The target is a UPF0033 domain-containing protein from Archaea.

Target sequence: MAGVDAHPPATHRLDVLGFFCPVPVAKTKEALDDLEPGAVLEVLADDPETLHDMPMLIGRGPHKLVGVEEQRGEIRFLIEVIA

Starting nanobody, numbered sequentially along the chain: EVQLVESGGGLVQPGGSLRLSCAASGFTFSDYAMGWFRQAPGQEREFVALIRLGGGRTDYEDSAKGRFTISRDNAKNTVYLQMNSLKPEDTGVYFCAAASLLHNINEEADYWGQGTQVTVSS

Structure prediction before any mutation:
Amino acid sequence: MAGVDAHPPATHRLDVLGFFCPVPVAKTKEALDDLEPGAVLEVLADDPETLHDMPMLIGRGPHKLVGVEEQRGEIRFLIEVIA
Amino acid sequence: EVQLVESGGGLVQPGGSLRLSCAASGFTFSDYAMGWFRQAPGQEREFVALIRLGGGRTDYEDSAKGRFTISRDNAKNTVYLQMNSLKPEDTGVYFCAAASLLHNINEEADYWGQGTQVTVSS
Repeated sequence: MAGVDAHPPATHRLDVLGFFCPVPVAKTKEALDDLEPGAVLEVLADDPETLHDMPMLIGRGPHKLVGVEEQRGEIRFLIEVIA
Repeated sequence: EVQLVESGGGLVQPGGSLRLSCAASGFTFSDYAMGWFRQAPGQEREFVALIRLGGGRTDYEDSAKGRFTISRDNAKNTVYLQMNSLKPEDTGVYFCAAASLLHNINEEADYWGQGTQVTVSS
């Protein structure tokens, strides 16, 4: 039973479409540092390097990457902000 | 203090063209995505066009595709909307909007202008 029923809806959006490495990851880190615990950040990107770099960034910190979807060259990350 | 001031609206016949301008001040223009929204009497404000920061990528609502063109000039702190082949259903108040890369999902923009009236009348 695959569960996608546990993540909350997004509360904030970060639009980094059209940016290339390292900007999408850097802007995501800045956004996460500014958000309060309980926020859910949706990141919209189209640099394919983010598929590698974003999980690496999130995995090294306290926040949780709860979703990754790729469609038509656009990538949507969902990140839960943890204290 | 942030200001967005729209101009270029007016009365035009169907099939005509208008060019809207929005002069921005009080913030670092190049750090904001810029957009246009419109509101017809008795209707909710609706998205028209957006020019993003990344790569100059643009998006349009379906009825505007092929007729409207959004552009920006960062040296003049100005965003434009070229509207061609205007139809009566394009009538409304057109608002300039500015959004930082990060914003609350429930908000469409961080700053709004006061709007310029566009009337397309046969």

All structures and effects on binding described here came from computational prediction, and none was measured in a laboratory.

The R52Y mutation in the binder's CDR2 was predicted to bind far worse than the starting design. Arg52 had formed a salt bridge with the target's Asp15 and rested against its Leu17. With tyrosine there was no reliable model of the complex, so the loss of the charge pair is only a likely explanation. The starting design remained the parent, the best design so far and the base for the next mutation.

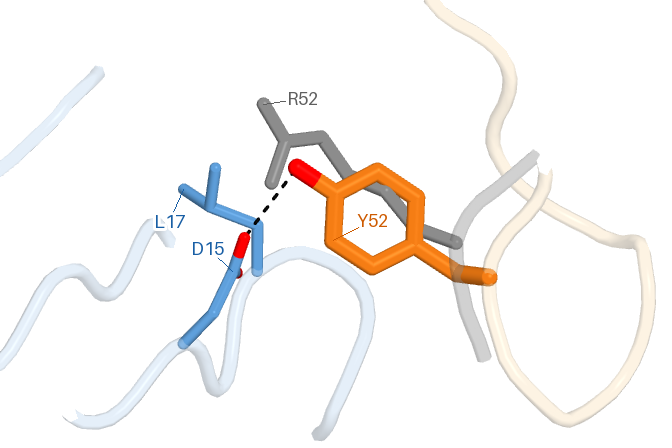
R52Y, with the old side chain in gray, the new one in orange, and target residues Asp15 and Leu17 in blue. Only one of the repeated predictions is pictured each time, with dashes for its possible hydrogen bonds; the discussion ignores those that don't recur across predictions.

R57K, also in CDR2, ranked better and became the new parent. Arg57 had paired with two target carboxylates, Asp46 and Glu74. Lysine kept only the Asp46 salt bridge, but it also settled against the target loop at Leu17 and Gly18. Its slimmer chain may have fitted that loop better while still supplying a positive charge.

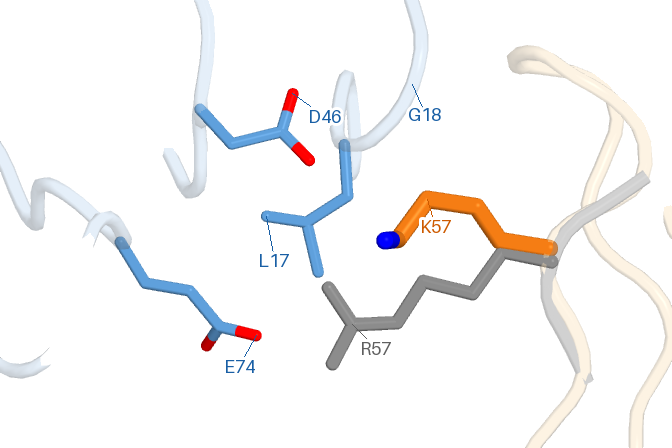
R57K with target residues Leu17, Gly18, Asp46 and Glu74.

In CDR3, I105P was predicted to be harmful. Ile105 had lain along the target from Ala10 to Arg13 and shared a backbone hydrogen bond with Thr11. Proline covered the same stretch but lost that bond, a plausible cost of having no amide hydrogen to donate.

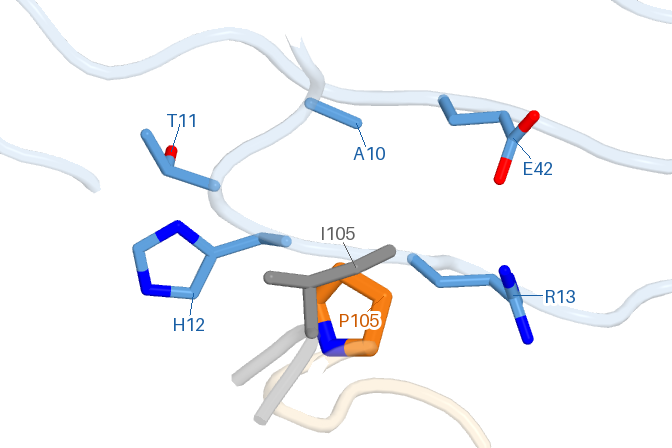
I105P beside the target's Ala10 to Arg13 and Glu42.

One position earlier, N104P was superior by the score and was carried forward. Asparagine had only grazed the target's Thr11 and His12, whereas proline sat against His12. That contact, or a stiffer CDR3, may have contributed.

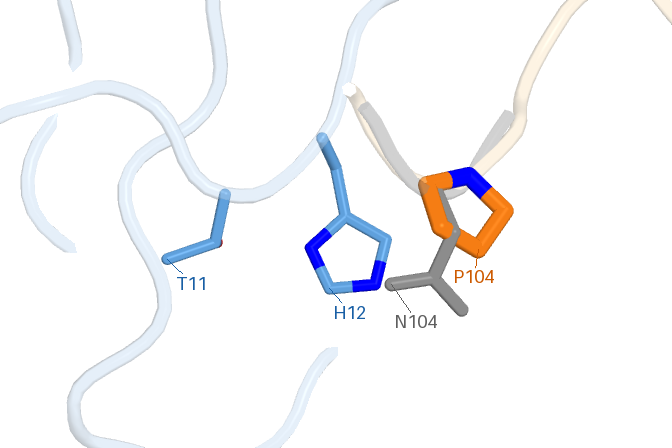
N104P with target residues Thr11 and His12.

The I105F variant ranked far worse than the parent. Phenylalanine retained isoleucine's contacts, including the backbone bond to the target's Thr11, and also reached its Glu42. No lost contact accounted for the drop, though the ring may have been too bulky for the site.

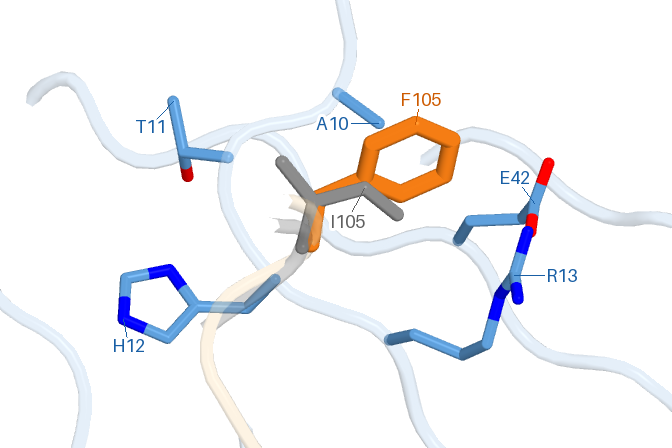
I105F alongside target residues Ala10 to Arg13 and Glu42.

R52Y, tried again with Lys57 and Pro104 in place, was predicted to bind far worse. It removed the arginine that paired with the target's Asp15 and touched Leu17, and once more the binder could not be placed with confidence. The two retained mutations apparently did not compensate.

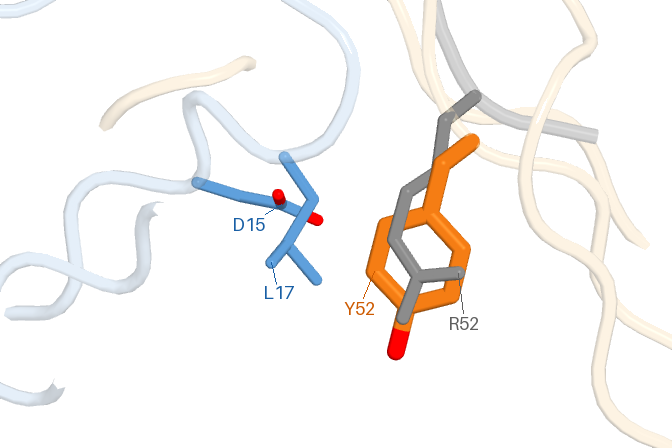
R52Y with the target's Asp15 and Leu17.

L101I in CDR3 was predicted to be harmless but no improvement, so the parent kept leucine. The backbone hydrogen bond to the target's Asp15 survived, as did the contact with Lys27, while the side chain traded Phe19 for Leu14. Elsewhere, the binder's Lys57 lost touch with the target's Gly18. Either aliphatic isomer seemed able to serve here.

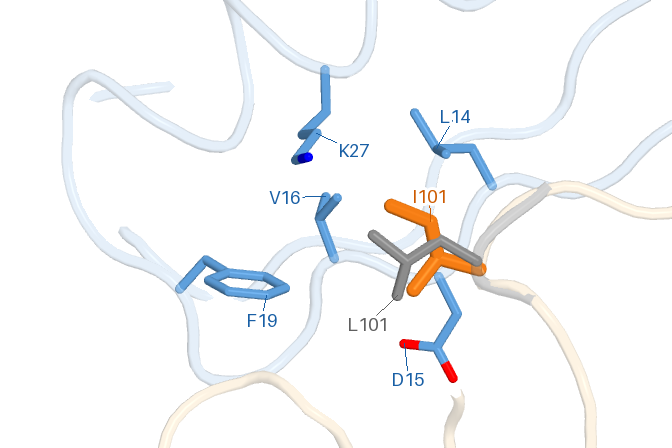
L101I among target residues Leu14, Asp15, Val16, Phe19 and Lys27.

H103W was far inferior by the score. His103, in CDR3, had held the target's Arg13 through a hydrogen bond between their backbones. Tryptophan preserved the bond and added contacts with Arg13 and Asp15. These did not explain the result, but a large ring may sit poorly against that charged part of the target strand.

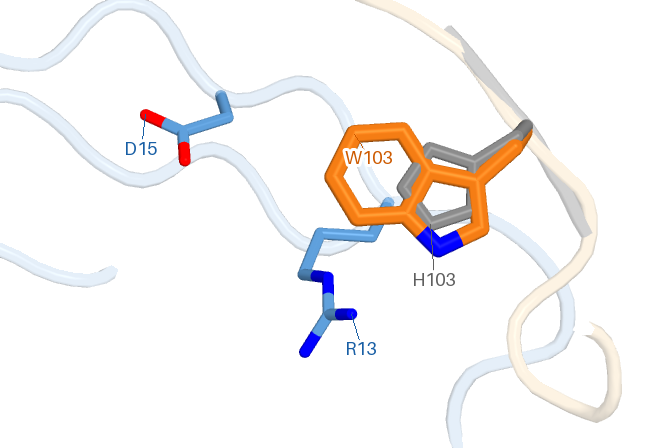
H103W with target residues Arg13 and Asp15.

Back in CDR2, L53F ranked worse. Both leucine and phenylalanine leaned on the target's Phe19. Nearby, the binder's Arg52 gained packing against the target's Asp15, and its Lys57 slipped off Gly18 of the target. The larger ring may have nudged CDR2 into a less favorable position.

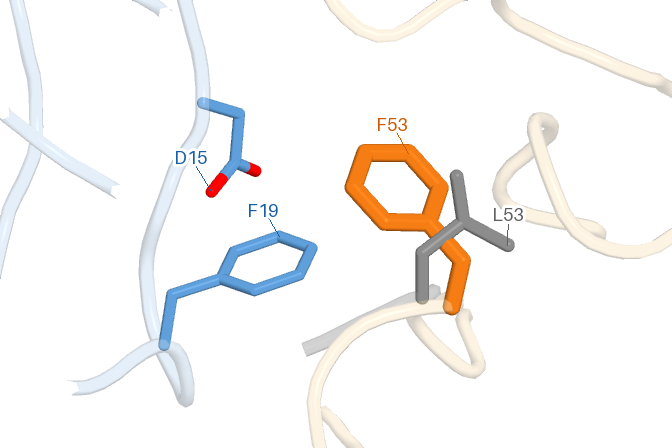
L53F near the target's Asp15 and Phe19.

K57H was predicted to be very harmful. Histidine still met the target's Gly18, but gave up both the Leu17 contact and the Asp46 salt bridge. Shorter than lysine or arginine and mostly uncharged at neutral pH, it probably lacked the reach and charge this position needed.

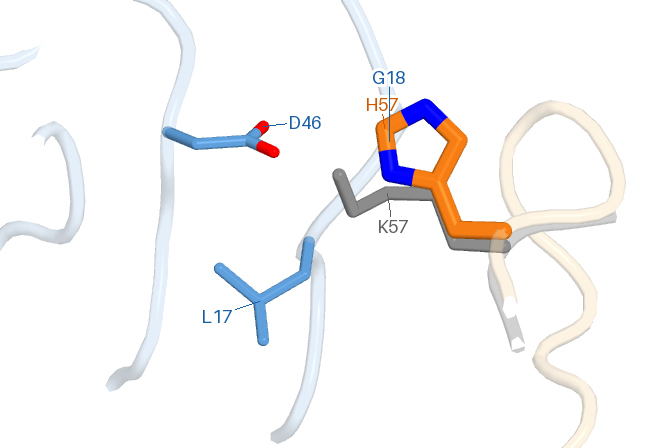
K57H with target residues Leu17, Gly18 and Asp46.

The I105A variant ranked about level with the parent and was not adopted. Alanine still touched the target from Ala10 to His12 and kept the Thr11 backbone bond, while a backbone hydrogen bond to Arg13 replaced the packing there. Together with the proline and phenylalanine results, this suggested that position 105 depended more on backbone pairing than on a sizable side chain.

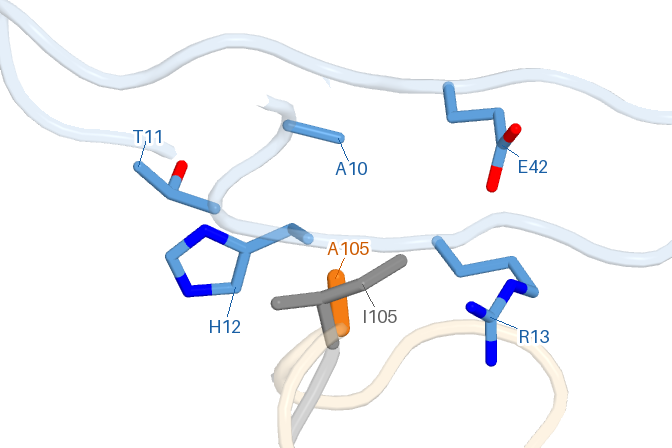
I105A next to the target's Ala10 to Arg13 and Glu42.

P104S left predicted binding essentially unchanged, and proline stayed. Serine only brushed the target's Thr11 and His12, much as asparagine had, and the binder's Lys57 lost its contact with the target's Gly18. Since serine matched proline without sitting against His12, neither that contact nor rigidity fully explained proline's earlier advantage.

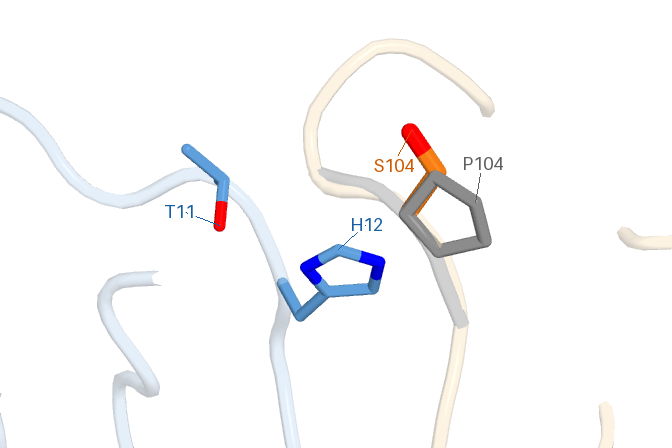
P104S with the target's Thr11 and His12.

A99R in CDR3 was predicted to bind better and joined the parent. Ala99 had made no lasting contact with the target, but arginine reached Asp15 and gave it another salt bridge alongside the one from the binder's Arg52. Arg52 also packed against that aspartate, and the binder's His103 against the target's Arg13. The added charge pair was the likeliest source of the gain.

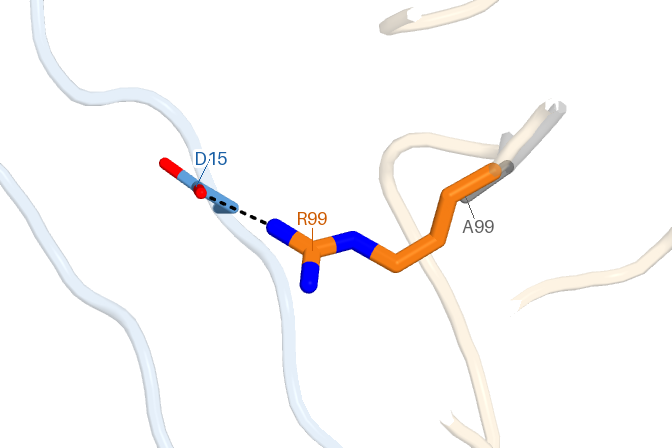
A99R with target residue Asp15.

L102W, in the same loop, was inferior by the score. Leucine had nestled between Leu14 on a target strand and Ala31 on a target helix. Tryptophan kept both and spread to His12, Asp34 and Leu35, while the binder's Leu101 shifted from the target's Phe19 to Leu14. The extra bulk may have disturbed an already good hydrophobic fit.

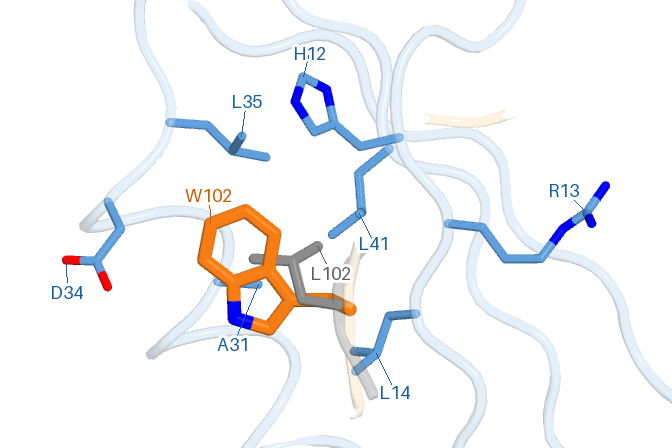
L102W among target residues His12, Arg13, Leu14, Ala31, Asp34, Leu35 and Leu41.

R52N ranked far worse. Asparagine made a hydrogen bond to the backbone of the target's Leu17, but lost arginine's packing and its salt bridge with Asp15. A small polar residue and an aromatic one had now both fared badly, which pointed to a need for a long, positively charged side chain.

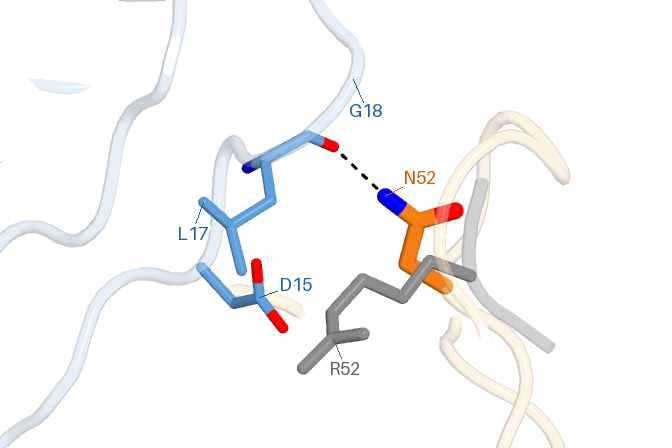
R52N with target residues Asp15, Leu17 and Gly18.

The CDR2 mutation G54R was predicted to bind worse. Glycine had only skimmed the target loop from Leu17 to Phe19. Arginine pressed against Gly18 and Phe19 but found no acidic partner. An unpaired charge, or the loss of glycine's backbone freedom, could have outweighed the new contacts.

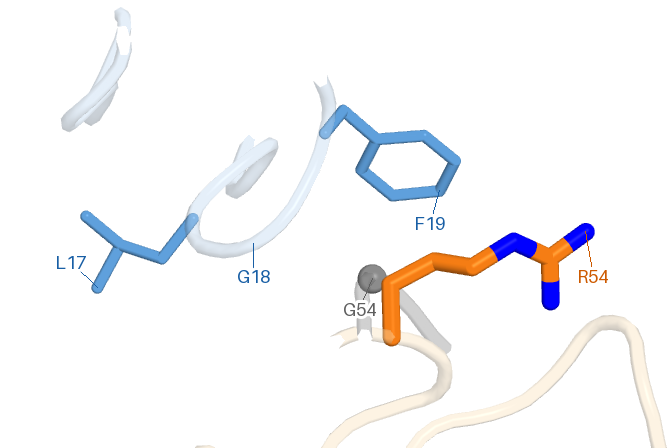
G54R beside the target's Leu17, Gly18 and Phe19.

H103W, repeated on the parent carrying Arg99, ranked worse. Histidine by now lay against the target's Arg13 as well as bonding to its backbone. Tryptophan did both and also touched Asp15. The penalty was smaller than before, but again consistent with too much bulk.

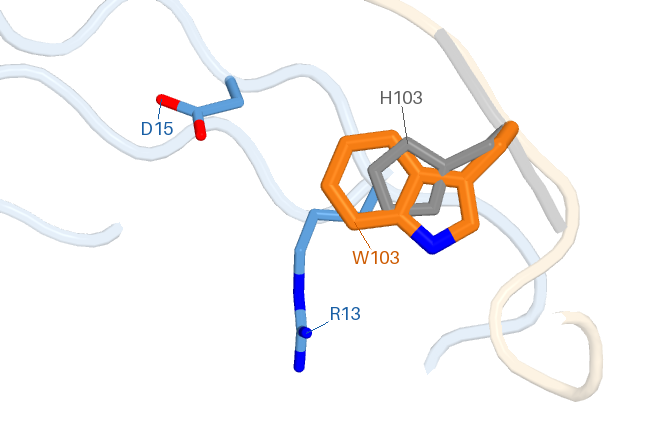
H103W near the target's Arg13 and Asp15.

At the same position, H103L was predicted to be helpful and was kept. Leucine maintained the backbone hydrogen bond with the target's Arg13 and gave up histidine's packing on it, so the contacts alone did not explain the gain. A moderate aliphatic side chain may have suited the backbone pairing better than either ring.

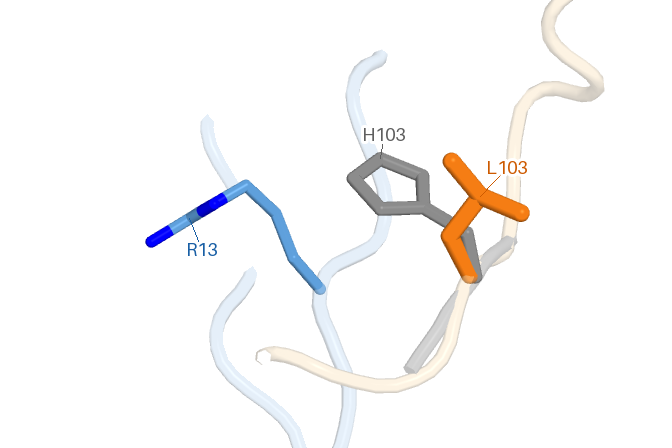
H103L with target residue Arg13.

The best design overall combined R57K, A99R, H103L and N104P. It was predicted to bind far better than the starting nanobody, and its interface was modelled with confidence.

Final sequence: EVQLVESGGGLVQPGGSLRLSCAASGFTFSDYAMGWFRQAPGQEREFVALIRLGGGKTDYEDSAKGRFTISRDNAKNTVYLQMNSLKPEDTGVYFCAARSLLLPINEEADYWGQGTQVTVSS

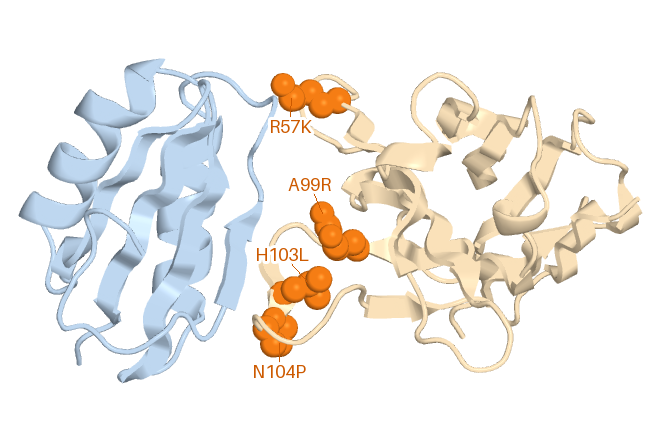
The final complex, with the target in pale blue, the binder in pale orange, and the side chains that differ from the start as orange spheres.

The predictions favored a binder that meets this target's aspartates with long, positive side chains: Arg52 and Arg99 for the target's Asp15, and Lys57 for its Asp46. Every neutral replacement tried at 52 or 57 ranked far worse. They also favored a CDR3 whose backbone pairs with the target's, with binder positions 101, 103 and 105 bonded to Asp15, Arg13 and Thr11 respectively.

Around those anchors, the models preferred modest aliphatic side chains: leucine at 53 against the target's Phe19, leucine at 102 against its Leu14 and Ala31, and leucine at 103. Binder position 101 accepted leucine or isoleucine, 104 proline or serine, and 105 isoleucine or alanine. The predictions argued against proline at 105, arginine at 54, and large aromatic rings at 53, 102, 103 and 105, which ranked worse even when they touched more of the target.